# Varying an antibody Fv against adenosylmethionine decarboxylase

The starting design is an antibody Fv modelled against a mostly helical face of adenosylmethionine decarboxylase from Pseudomonadota. All structures and binding outcomes here come from computation, and none has been measured.

Target: MNGLHLIADLYGCRAASPVLIDCEHLETLCVEECRDAGLTPLGAYFYQFRDENGAPAGVTGTVVLAESHLAIHTWPETGDVTLDVYVCNFSRDNGDCARQVYARVIAALNPSERVEHEVTRGRLPVEA

Starting design: VH: EVQLVESGGGVVQPGRSLRLSCAASEFTFSDYSMHWVRQAPGKGLEWVALIRFTGYFQYYADSVKGRFTISRDNSKNTLYLQMNSLRAEDTAVYYCARLTTTTSSRYYYLDVWGQGTTVTVSS VL: EIVMTQSPAFMSATPGDKVNISCKASQDVLNFLNWYQQKPGEAAIFIIQEASKLAPGISPRFSGSGYGTDFTLTINNIESEDAAYYFCLQFLTHPSTFGGGTKVEIK

The two are predicted to dock like this:
Amino acid sequence: MNGLHLIADLYGCRAASPVLIDCEHLETLCVEECRDAGLTPLGAYFYQFRDENGAPAGVTGTVVLAESHLAIHTWPETGDVTLDVYVCNFSRDNGDCARQVYARVIAALNPSERVEHEVTRGRLPVEA
Amino acid sequence: EVQLVESGGGVVQPGRSLRLSCAASEFTFSDYSMHWVRQAPGKGLEWVALIRFTGYFQYYADSVKGRFTISRDNSKNTLYLQMNSLRAEDTAVYYCARLTTTTSSRYYYLDVWGQGTTVTVSS
Amino acid sequence: EIVMTQSPAFMSATPGDKVNISCKASQDVLNFLNWYQQKPGEAAIFIIQEASKLAPGISPRFSGSGYGTDFTLTINNIESEDAAYYFCLQFLTHPSTFGGGTKVEIK
């Protein structure tokens, strides 16, 4: 098993669309970009947080992919977003697809600062 | 045959508005992201705007942001560009173009272009 | 927006020459870069995909190289029909952005 896990903590996000606040917009962004990158969305669930007045506040969501997932959580009050994109048993091809989704979602969020990690998961065979 | 036909170009004064249309035929328009690209006289291509196939997201070049609005009507197979506060530097041939939509991002290119419509902004 | 910078803006070549056109990205675009050819009065066609993959039906005299921020289109044994504008396009992020173009003339 060999997986690629791309992880971002994003700060001061100034998206041009209401993707930090509205679950329908955030879901559409994430699903569009996964399909466009050649990953196969099997399902998605995006939960709409609301404040004490019932107004949309933040979103948490996931896109289930054939071999992995995208997960995202937003805090519109601070402009903070956590994003992760994971593909398992990756080839160079689907690893590059994951990197494209990751780059496109981050670009749409337009962060002022970010902290990123890339993790290779599982074990790779080592031949002598 | 797959076709894109632009219309709505003309001669206008600076500060005025103009609306371009692009009629699409012989393909499923709602499956494709659409672009406007312009070419000023004697210059290279300049990307102007993009609208995603769902219509939820639009992107603009910095030179036109805040002045131009891209939109689409999937029921009429038509792409639009509303151009407000026109400037002399907006003078160009405006093309609509279809982005290839595949399940692989590796084959991303503008595969069908219209013949263009000319916009001239002069006093 | 990712800025794509091409050089030179203009060149003149003699049939049989080897020509190199440079494209530089303002940030890492991995290999998500295509090359286009636009002949006068015609629509643009793509000739190189993913930095180095020759498009179907395009002469093998064309080749591309690069990764990340620096890319090169090479035309070997240039012919008179290769006179055109050449553009790079990044498609890592939206919006996809063109380079400013390189006009190639053949003497």
């Amino acid at each position: 098993m060999n997986g690629l896990h791309l992880i971002a903590d994003l700060y001061g996000c100034r998206a041009a669309s209401p993707v930090l606040i509205d679950c329908e917009h955030l879901e559409t962004l994430c699903v569009e970009e996964c399909r466009d990158a050649g990953l196969t969305p099997l399902g998605a669930y995006f939960y709409q947080f609301r404040d004490e007045n019932g107004a949309p506040a933040g979103v948490t969501g996931t896109v289930v992919l054939a071999e992995s997932h995208l997960a995202i959580h937003t805090w519109p009050e601070t402009g903070d977003v956590t994003l992760d994109v994971y593909v398992c048993n990756f080839s160079r091809d689907n690893g590059d697809c994951a990197r494209q989704v990751y780059a496109r979602v981050i670009a749409a969020l337009n962060p002022s600062e970010r902290v990123e990690h890339e993790v290779t998961r599982g074990r790779l065979p080592v031949e002598a | 045959e797959v076709q894109l036909v632009e219309s709505g170009g003309g001669v206008v004064q600076p500060g005025r508005s103009l609306r371009l249309s692009c009629a699409a035929s012989e393909f499923t328009f709602s499956d494709y992201s659409m672009h406007w690209v312009r070419q000023a006289p004697g210059k290279g291509l300049e990307w102007v705007a993009l609208i995603r196939f769902t219509g939820y997201f639009q992107y603009y070049a910095d030179s036109v942001k805040g002045r131009f609005t891209i939109s689409r009507d999937n029921s009429k197979n038509t792409l639009y560009l509303q151009m407000n506060s026109l400037r002399a530097e907006d003078t160009a041939v405006y093309y609509c173009a279809r982005l290839t939509t595949t399940t692989s991002s590796r084959y991303y290119y503008l595969d069908v272009w219209g013949q263009g419509t000319t916009v001239t902004v002069s006093s | 927006e990712i800025v794509m910078t091409q050089s030179p803006a203009f060149m003149s070549a003699t049939p049989g020459d080897k020509v190199n056109i440079s494209c530089k990205a303002s940030q890492d675009v991995l290999n998500f870069l295509n090359w286009y050819q636009q002949k006068p009065g015609e629509a643009a066609i793509f000739i190189i995909q993913e930095a180095s993959k020759l498009a179907p039906g395009i002469s093998p005299r064309f080749s591309g190289s690069g990764y990340g921020t620096d890319f090169t289109l090479t035309i070997n044994n240039i012919e008179s029909e290769d006179a055109a504008y050449y553009f790079c396009l990044q498609f890592l992020t939206h919006p996809s952005t063109f380079g400013g173009g390189t006009k190639v003339e053949i003497k």

Residues are numbered sequentially along each chain, not by an antibody scheme. Heavy-chain CDR-H2 lies along the target helix running from Glu24 to Asp36, while light-chain CDR-L1 and CDR-L3 meet the helix carrying Asp96, Gln100 and Arg104. CDR-H3 reaches both. Each candidate is made from, and compared with, the best design so far, called the template.

## Candidate 1: heavy-chain F57M

Phe57 in CDR-H2 rests against target Ser17, Val19, His25, Thr28 and Leu29. With methionine there, predicted affinity falls, and the template stays. No reliable pose emerges, but a flexible chain probably covers this partly hydrophobic patch less well than a flat ring.

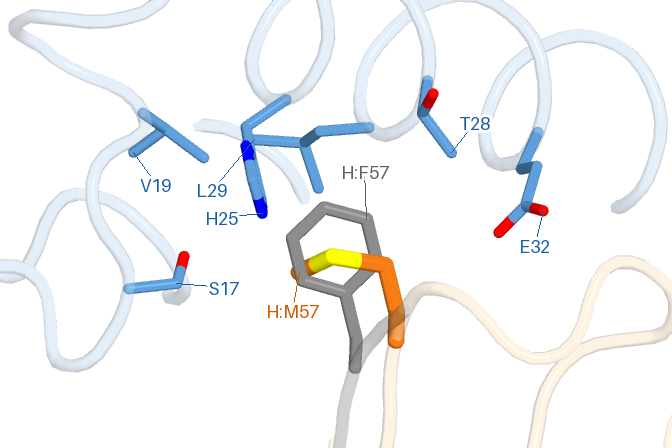
Heavy-chain F57M near target Val19, His25, Thr28 and Leu29, with the old side chain gray, the new one orange and target residues blue. Each close-up shows one of several predicted models, with close polar atoms joined by dashes; some don't hold up in repeat predictions, and the text doesn't count them.

## Candidate 2: heavy-chain Y56W

Neighbouring Tyr56 hydrogen-bonds to target Glu24 and packs against it, His25 and Thr28. Tryptophan is predicted to bind more weakly and is dropped. Its placement is uncertain, though the larger ring, lacking a hydroxyl, may be unable to combine packing and hydrogen bonding as tyrosine does.

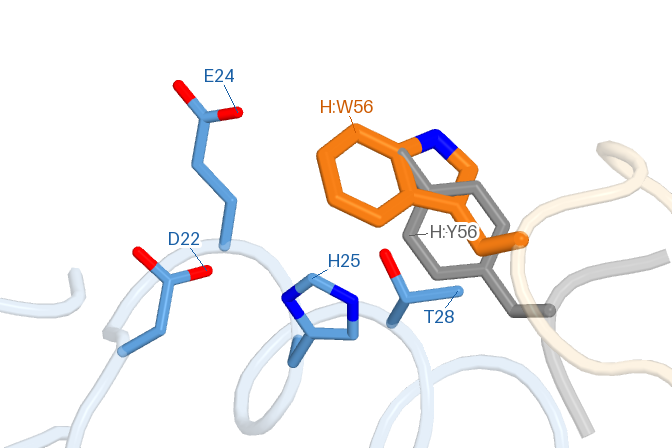
Heavy-chain Y56W beside target Glu24, His25 and Thr28.

## Candidate 3: heavy-chain Y107K

Tyr107 in CDR-H3 has no lasting contact with the target. The lysine version is superior by the score and becomes the template. Lysine makes no lasting contact either, so contacts do not explain the gain; a positive charge may simply suit this acidic surface.

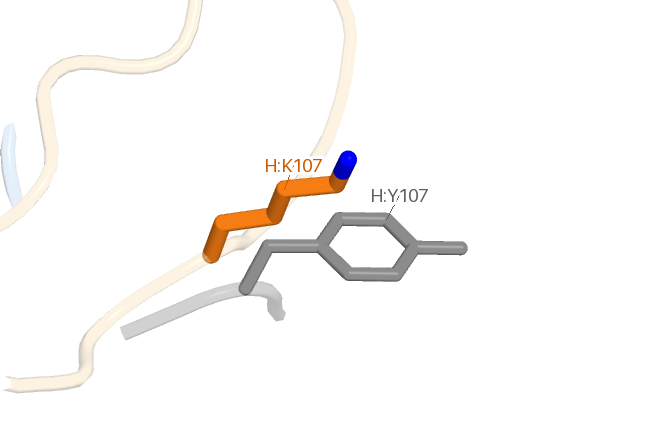
Heavy-chain Y107K, with the old binder overlaid on the new pose and no target residue near enough to draw.

## Candidate 4: heavy-chain R106M, light-chain F32A

In the template, heavy-chain Arg106 lies against target Gly38 and Cys97, and light-chain Phe32 in CDR-L1 covers Asp96 and Gln100. The pair is predicted to destabilize the complex greatly and is discarded. The model finds no dependable pose; losing the charge, the ring or both could be responsible.

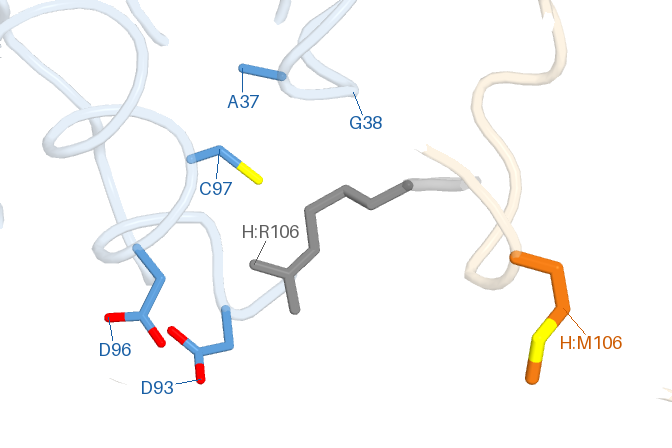
Heavy-chain R106M near target Gly38, Asp93 and Cys97, overlaid on the earlier pose.

## Candidate 5: light-chain F32K and H94Y

Phe32, over target Asp96 and Gln100, now changes along with CDR-L3 His94, which hydrogen-bonds to target Glu33 and leans on Arg104. Predicted affinity falls sharply, so neither is kept. The pose is unresolved. Lysine may be a poor substitute for a flat packing surface, and tyrosine may be too long for histidine's place.

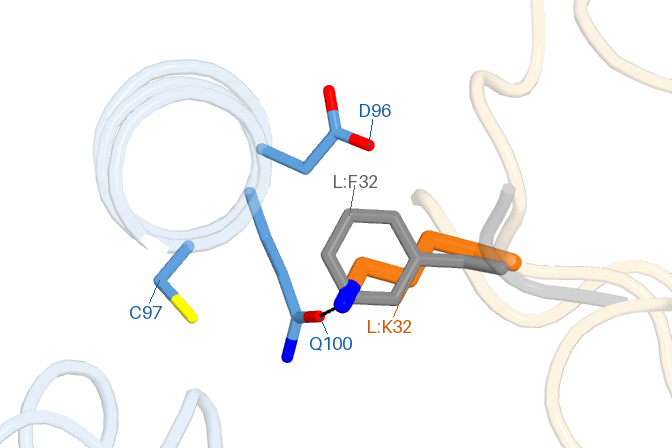
Light-chain F32K beside target Asp96, Cys97 and Gln100.

## Candidate 6: light-chain F91W and L92F

These CDR-L3 residues bond through their backbones, Phe91 to target Gln100 and Arg104, and Leu92 to Arg104. Leu92 also packs against Gln100 and Ala103. The candidate is predicted to bind much more tightly, and both replacements enter the template.

The backbone bonds persist, Trp91 adds packing on target Gln100, and Phe92 covers the same residues as leucine. Light-chain Lys53 gains a salt bridge to target Asp93, although light-chain Glu50 also nears that like charge. Larger rings plausibly fill the space better, but their separate contributions are unknown.

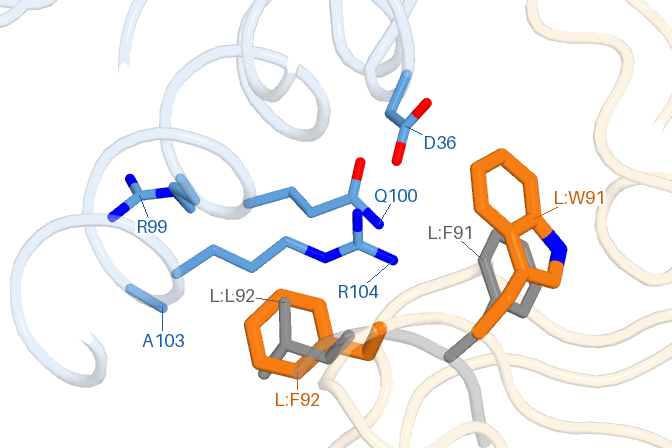
Light-chain F91W and L92F near target Gln100, Ala103 and Arg104.

## Candidate 7: heavy-chain L99Y, light-chain F32L

Heavy-chain Leu99 in CDR-H3 only grazes target Asp36, while light-chain Phe32 packs on Asp96 and Gln100. This candidate is far inferior by the score and is set aside. Tyr99 merely brushes target Asp36 and Arg104, and Leu32 keeps Gln100 but loses Asp96. Light-chain Lys53 and His94 lose their bonds to target Asp93 and Arg104, suggesting a loosened light-chain grip.

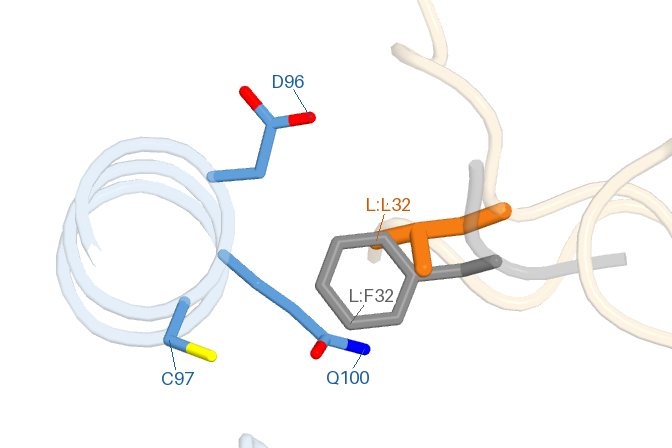
Light-chain F32L beside target Asp96, Cys97 and Gln100.

## Candidate 8: heavy-chain F53S, light-chain F92T

Heavy-chain Phe53 lies against target Glu32, and light-chain Phe92 against Gln100 and Ala103. Exchanging both rings for small polar side chains makes predicted binding much weaker, and the template stands. No convincing pose is found; lost packing on both helices is a plausible cause.

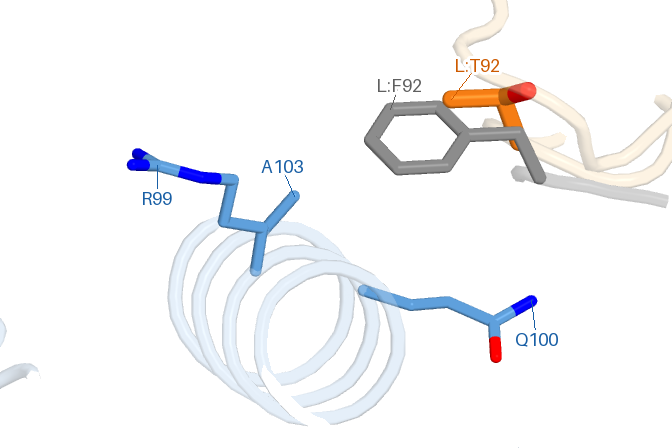
Light-chain F92T near target Arg99, Gln100 and Ala103, overlaid on the earlier pose.

## Candidate 9: heavy-chain T54N and S104H

Thr54 in CDR-H2 touches target Thr28, whereas Ser104 in CDR-H3 has no stable contact. Predicted affinity falls steeply, and the pair is rejected. The Fv shifts, leaving Asn54 without a steady partner and His104 against target Ala107. Light-chain bonds to target Asp93 and Arg104 are lost, which probably outweighs the new contact.

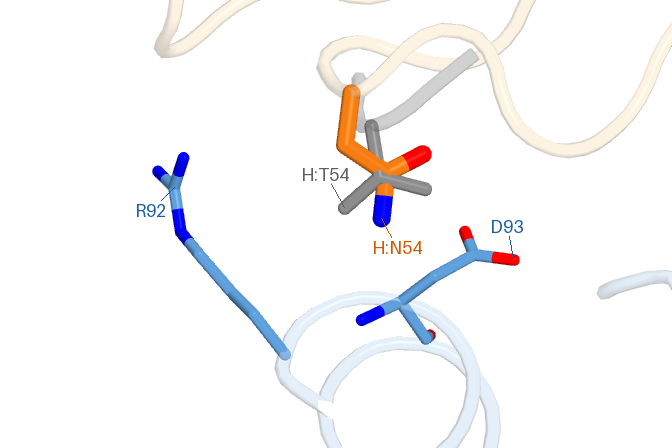
Heavy-chain T54N with target Arg92 and Asp93, the old binder overlaid on the new pose.

## Candidate 10: heavy-chain Y56N, light-chain N31D

Heavy-chain Tyr56 spans target Glu24, His25 and Thr28, while light-chain Asn31 skims Asp93 and Asp96. The replacements are predicted to destabilize the complex severely and are not retained. Without a trustworthy pose, the reasons are tentative: Asn56 lacks tyrosine's reach, and Asp31 brings negative charge toward the target's aspartates.

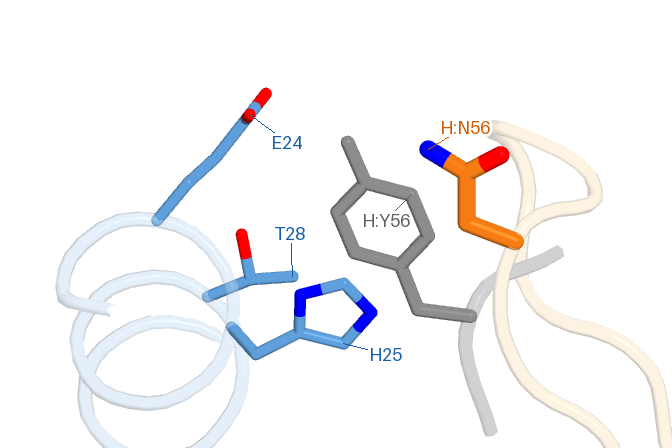
Heavy-chain Y56N beside target Glu24, His25 and Thr28, overlaid on the earlier pose.

## Candidate 11: heavy-chain F53D, light-chain T93S

Heavy-chain Phe53 packs against target Glu32, and light-chain Thr93 has only a glancing contact with Arg104. The result is inferior by the score, leaving the template unchanged. Ser93 remains peripheral, while Asp53 puts a negative charge beside target Glu32. Repulsion is a likely contributor, though contacts also rearrange elsewhere.

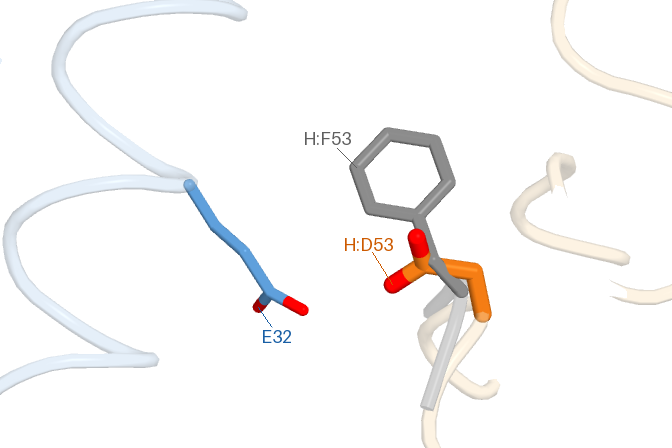
Heavy-chain F53D beside target Glu32.

## Candidate 12: heavy-chain R52Y

Arg52 in CDR-H2 forms salt bridges with target Glu32 and Asp36 and hydrogen-bonds to the Glu32 backbone. Tyrosine is predicted to bind far more weakly, so arginine stays. In a shifted pose, Tyr52 packs on target Glu32 and Glu33 and hydrogen-bonds to Glu33, while light-chain His94 loses its own bond there. This single replacement suggests that a neutral ring cannot stand in for positive charge at the acidic cluster.

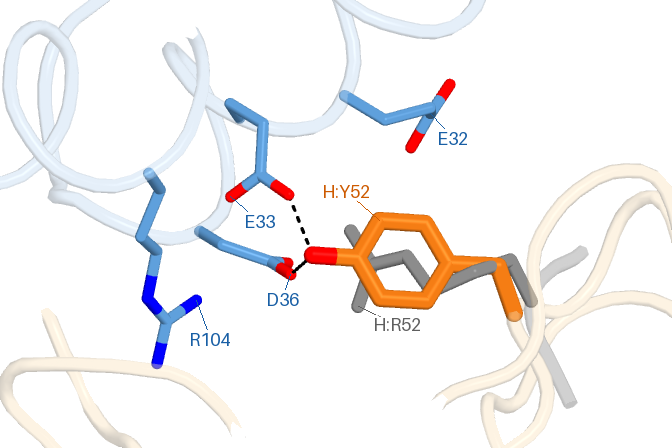
Heavy-chain R52Y near target Glu32, Glu33, Asp36 and Arg104.

## Candidate 13: heavy-chain L99Q, light-chain T93L

Heavy-chain Leu99 and light-chain Thr93 scarcely reach target Asp36 and Arg104, respectively. Predicted affinity rises markedly, and this candidate becomes the template.

Gln99 hydrogen-bonds to target Asp36, Leu93 packs against Ala103 and Arg104, and light-chain Phe92 gains a backbone bond to Gln100. Heavy-chain contacts with target Ser17 and Gly38 lapse. Both replacements seem well matched, an amide facing a carboxylate and a hydrocarbon facing a methyl group and arginine's stem, but neither is tested alone.

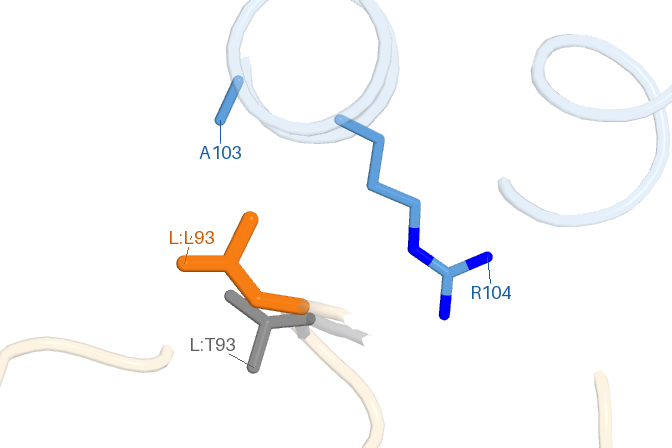
Light-chain T93L beside target Ala103 and Arg104.

## Candidate 14: heavy-chain Y56E and K107R

Tyr56 still bonds to target Glu24 and packs along its helix, while Lys107 now lightly touches Ala37, Gly38, Asp93 and Cys97. Much weaker binding is predicted, and both replacements are dropped. The pose moves: Glu56 hydrogen-bonds to target His25 and keeps Thr28 but leaves Glu24, perhaps repelled by it. Arg107 finds no regular partner.

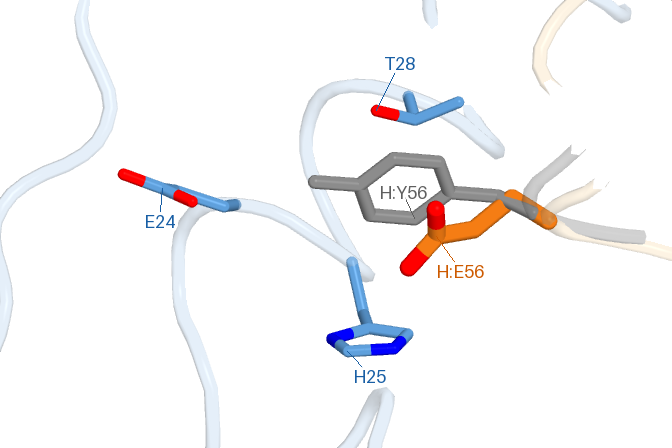
Heavy-chain Y56E near target Glu24, His25 and Thr28.

## Candidate 15: heavy-chain R52A and F57N

Arg52 now pairs with target Glu32, Glu33 and Asp36, and Phe57 covers Val19, His25, Thr28 and Leu29. The candidate is greatly inferior by the score and goes no further. The Fv is displaced, with Ala52 and Asn57 just brushing target Glu27, and Asn57 also Ala44 and Phe46. Removing the salt bridges and the ring together probably unseats CDR-H2.

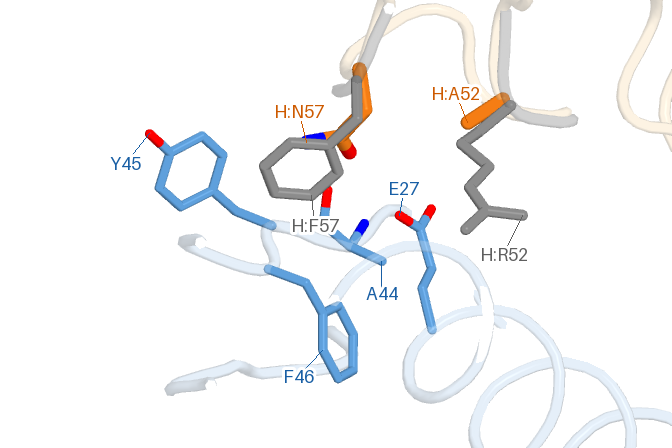
Heavy-chain R52A and F57N with target Glu27, Ala44, Tyr45 and Phe46, the old binder overlaid on the new pose.

## Candidate 16: heavy-chain T54I, light-chain E50Q

Heavy-chain Thr54 packs on target Thr28 and Glu32 and hydrogen-bonds to the latter. Light-chain Glu50 in CDR-L2 sits near the like-charged target Asp93. Predicted affinity is essentially unchanged, so the template stays. Ile54 preserves the packing, with a backbone bond to Glu32. Gln50 hydrogen-bonds to Asp93, and light-chain Asn31 gains bonds to target Asp93 and Asp96. The contacts do not explain why this brings no gain.

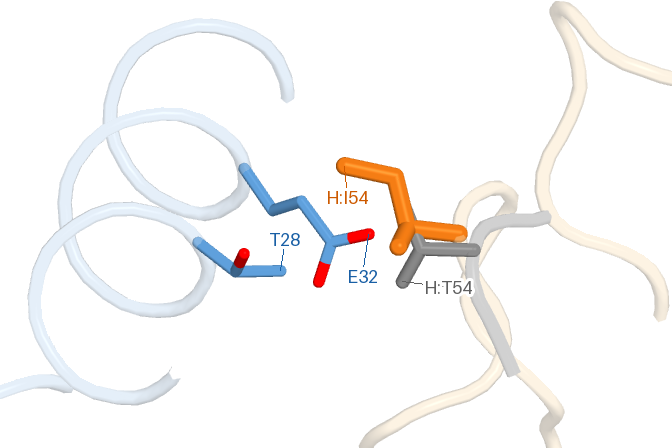
Heavy-chain T54I beside target Thr28 and Glu32.

## Candidate 17: light-chain W91L

Trp91 packs on target Gln100 and bonds through its backbone to Gln100 and Arg104. Leucine is about equal by the score, and tryptophan is retained. Leu91 loses the packing but keeps the backbone bonds, while heavy-chain Tyr108 gains a hydrogen bond to target Arg104. The backbone therefore seems to matter more here than the ring.

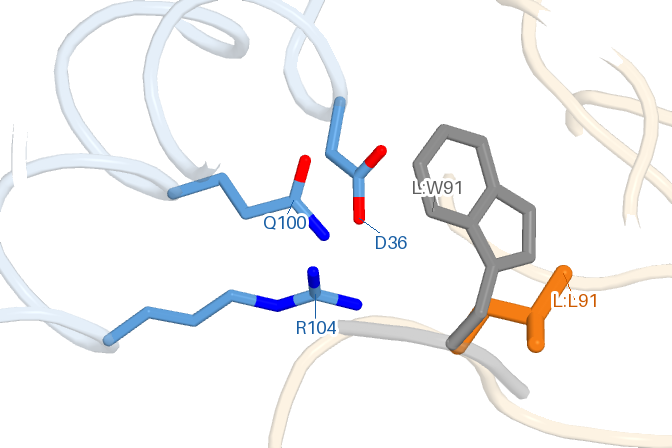
Light-chain W91L near target Asp36, Gln100 and Arg104.

## The resulting design

Candidate 13 is the best overall, with a confidently modelled interface and much tighter predicted binding than the start. It carries heavy-chain L99Q and Y107K and light-chain F91W, L92F and T93L.

Final design: VH: EVQLVESGGGVVQPGRSLRLSCAASEFTFSDYSMHWVRQAPGKGLEWVALIRFTGYFQYYADSVKGRFTISRDNSKNTLYLQMNSLRAEDTAVYYCARQTTTTSSRKYYLDVWGQGTTVTVSS VL: EIVMTQSPAFMSATPGDKVNISCKASQDVLNFLNWYQQKPGEAAIFIIQEASKLAPGISPRFSGSGYGTDFTLTINNIESEDAAYYFCLQWFLHPSTFGGGTKVEIK

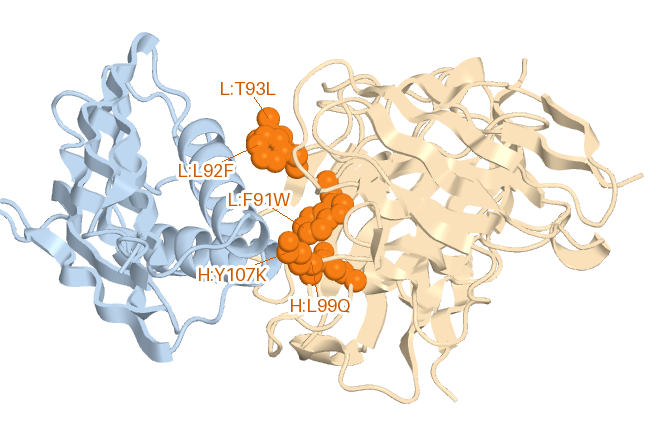
The whole final complex, with the target pale blue, the binder pale orange and side chains that differ from the start as orange spheres.

## What the target wants

On the heavy chain, the predictions favor positively charged Arg52 at target Glu32, Glu33 and Asp36, Tyr56 at Glu24, and Phe57 over Val19 and Leu29. Lys107 is preferred to tyrosine, for unclear reasons. With evidence only from paired replacements, they also favor a ring at 53 and hydrogen-bonding Gln99 facing target Asp36.

On the light chain, they favor backbone bonds from positions 91 and 92 to target Gln100 and Arg104, with either tryptophan or leucine at 91. Paired replacements support aromatic Phe32 and Phe92 and hydrophobic Leu93 along that helix.

The predictions argue against removing the charge of heavy-chain Arg52, shrinking the packing rings at heavy-chain 53, 56 and 57 or light-chain 32 and 92, and adding acidic side chains beside target Glu24, Glu32, Asp93 or Asp96.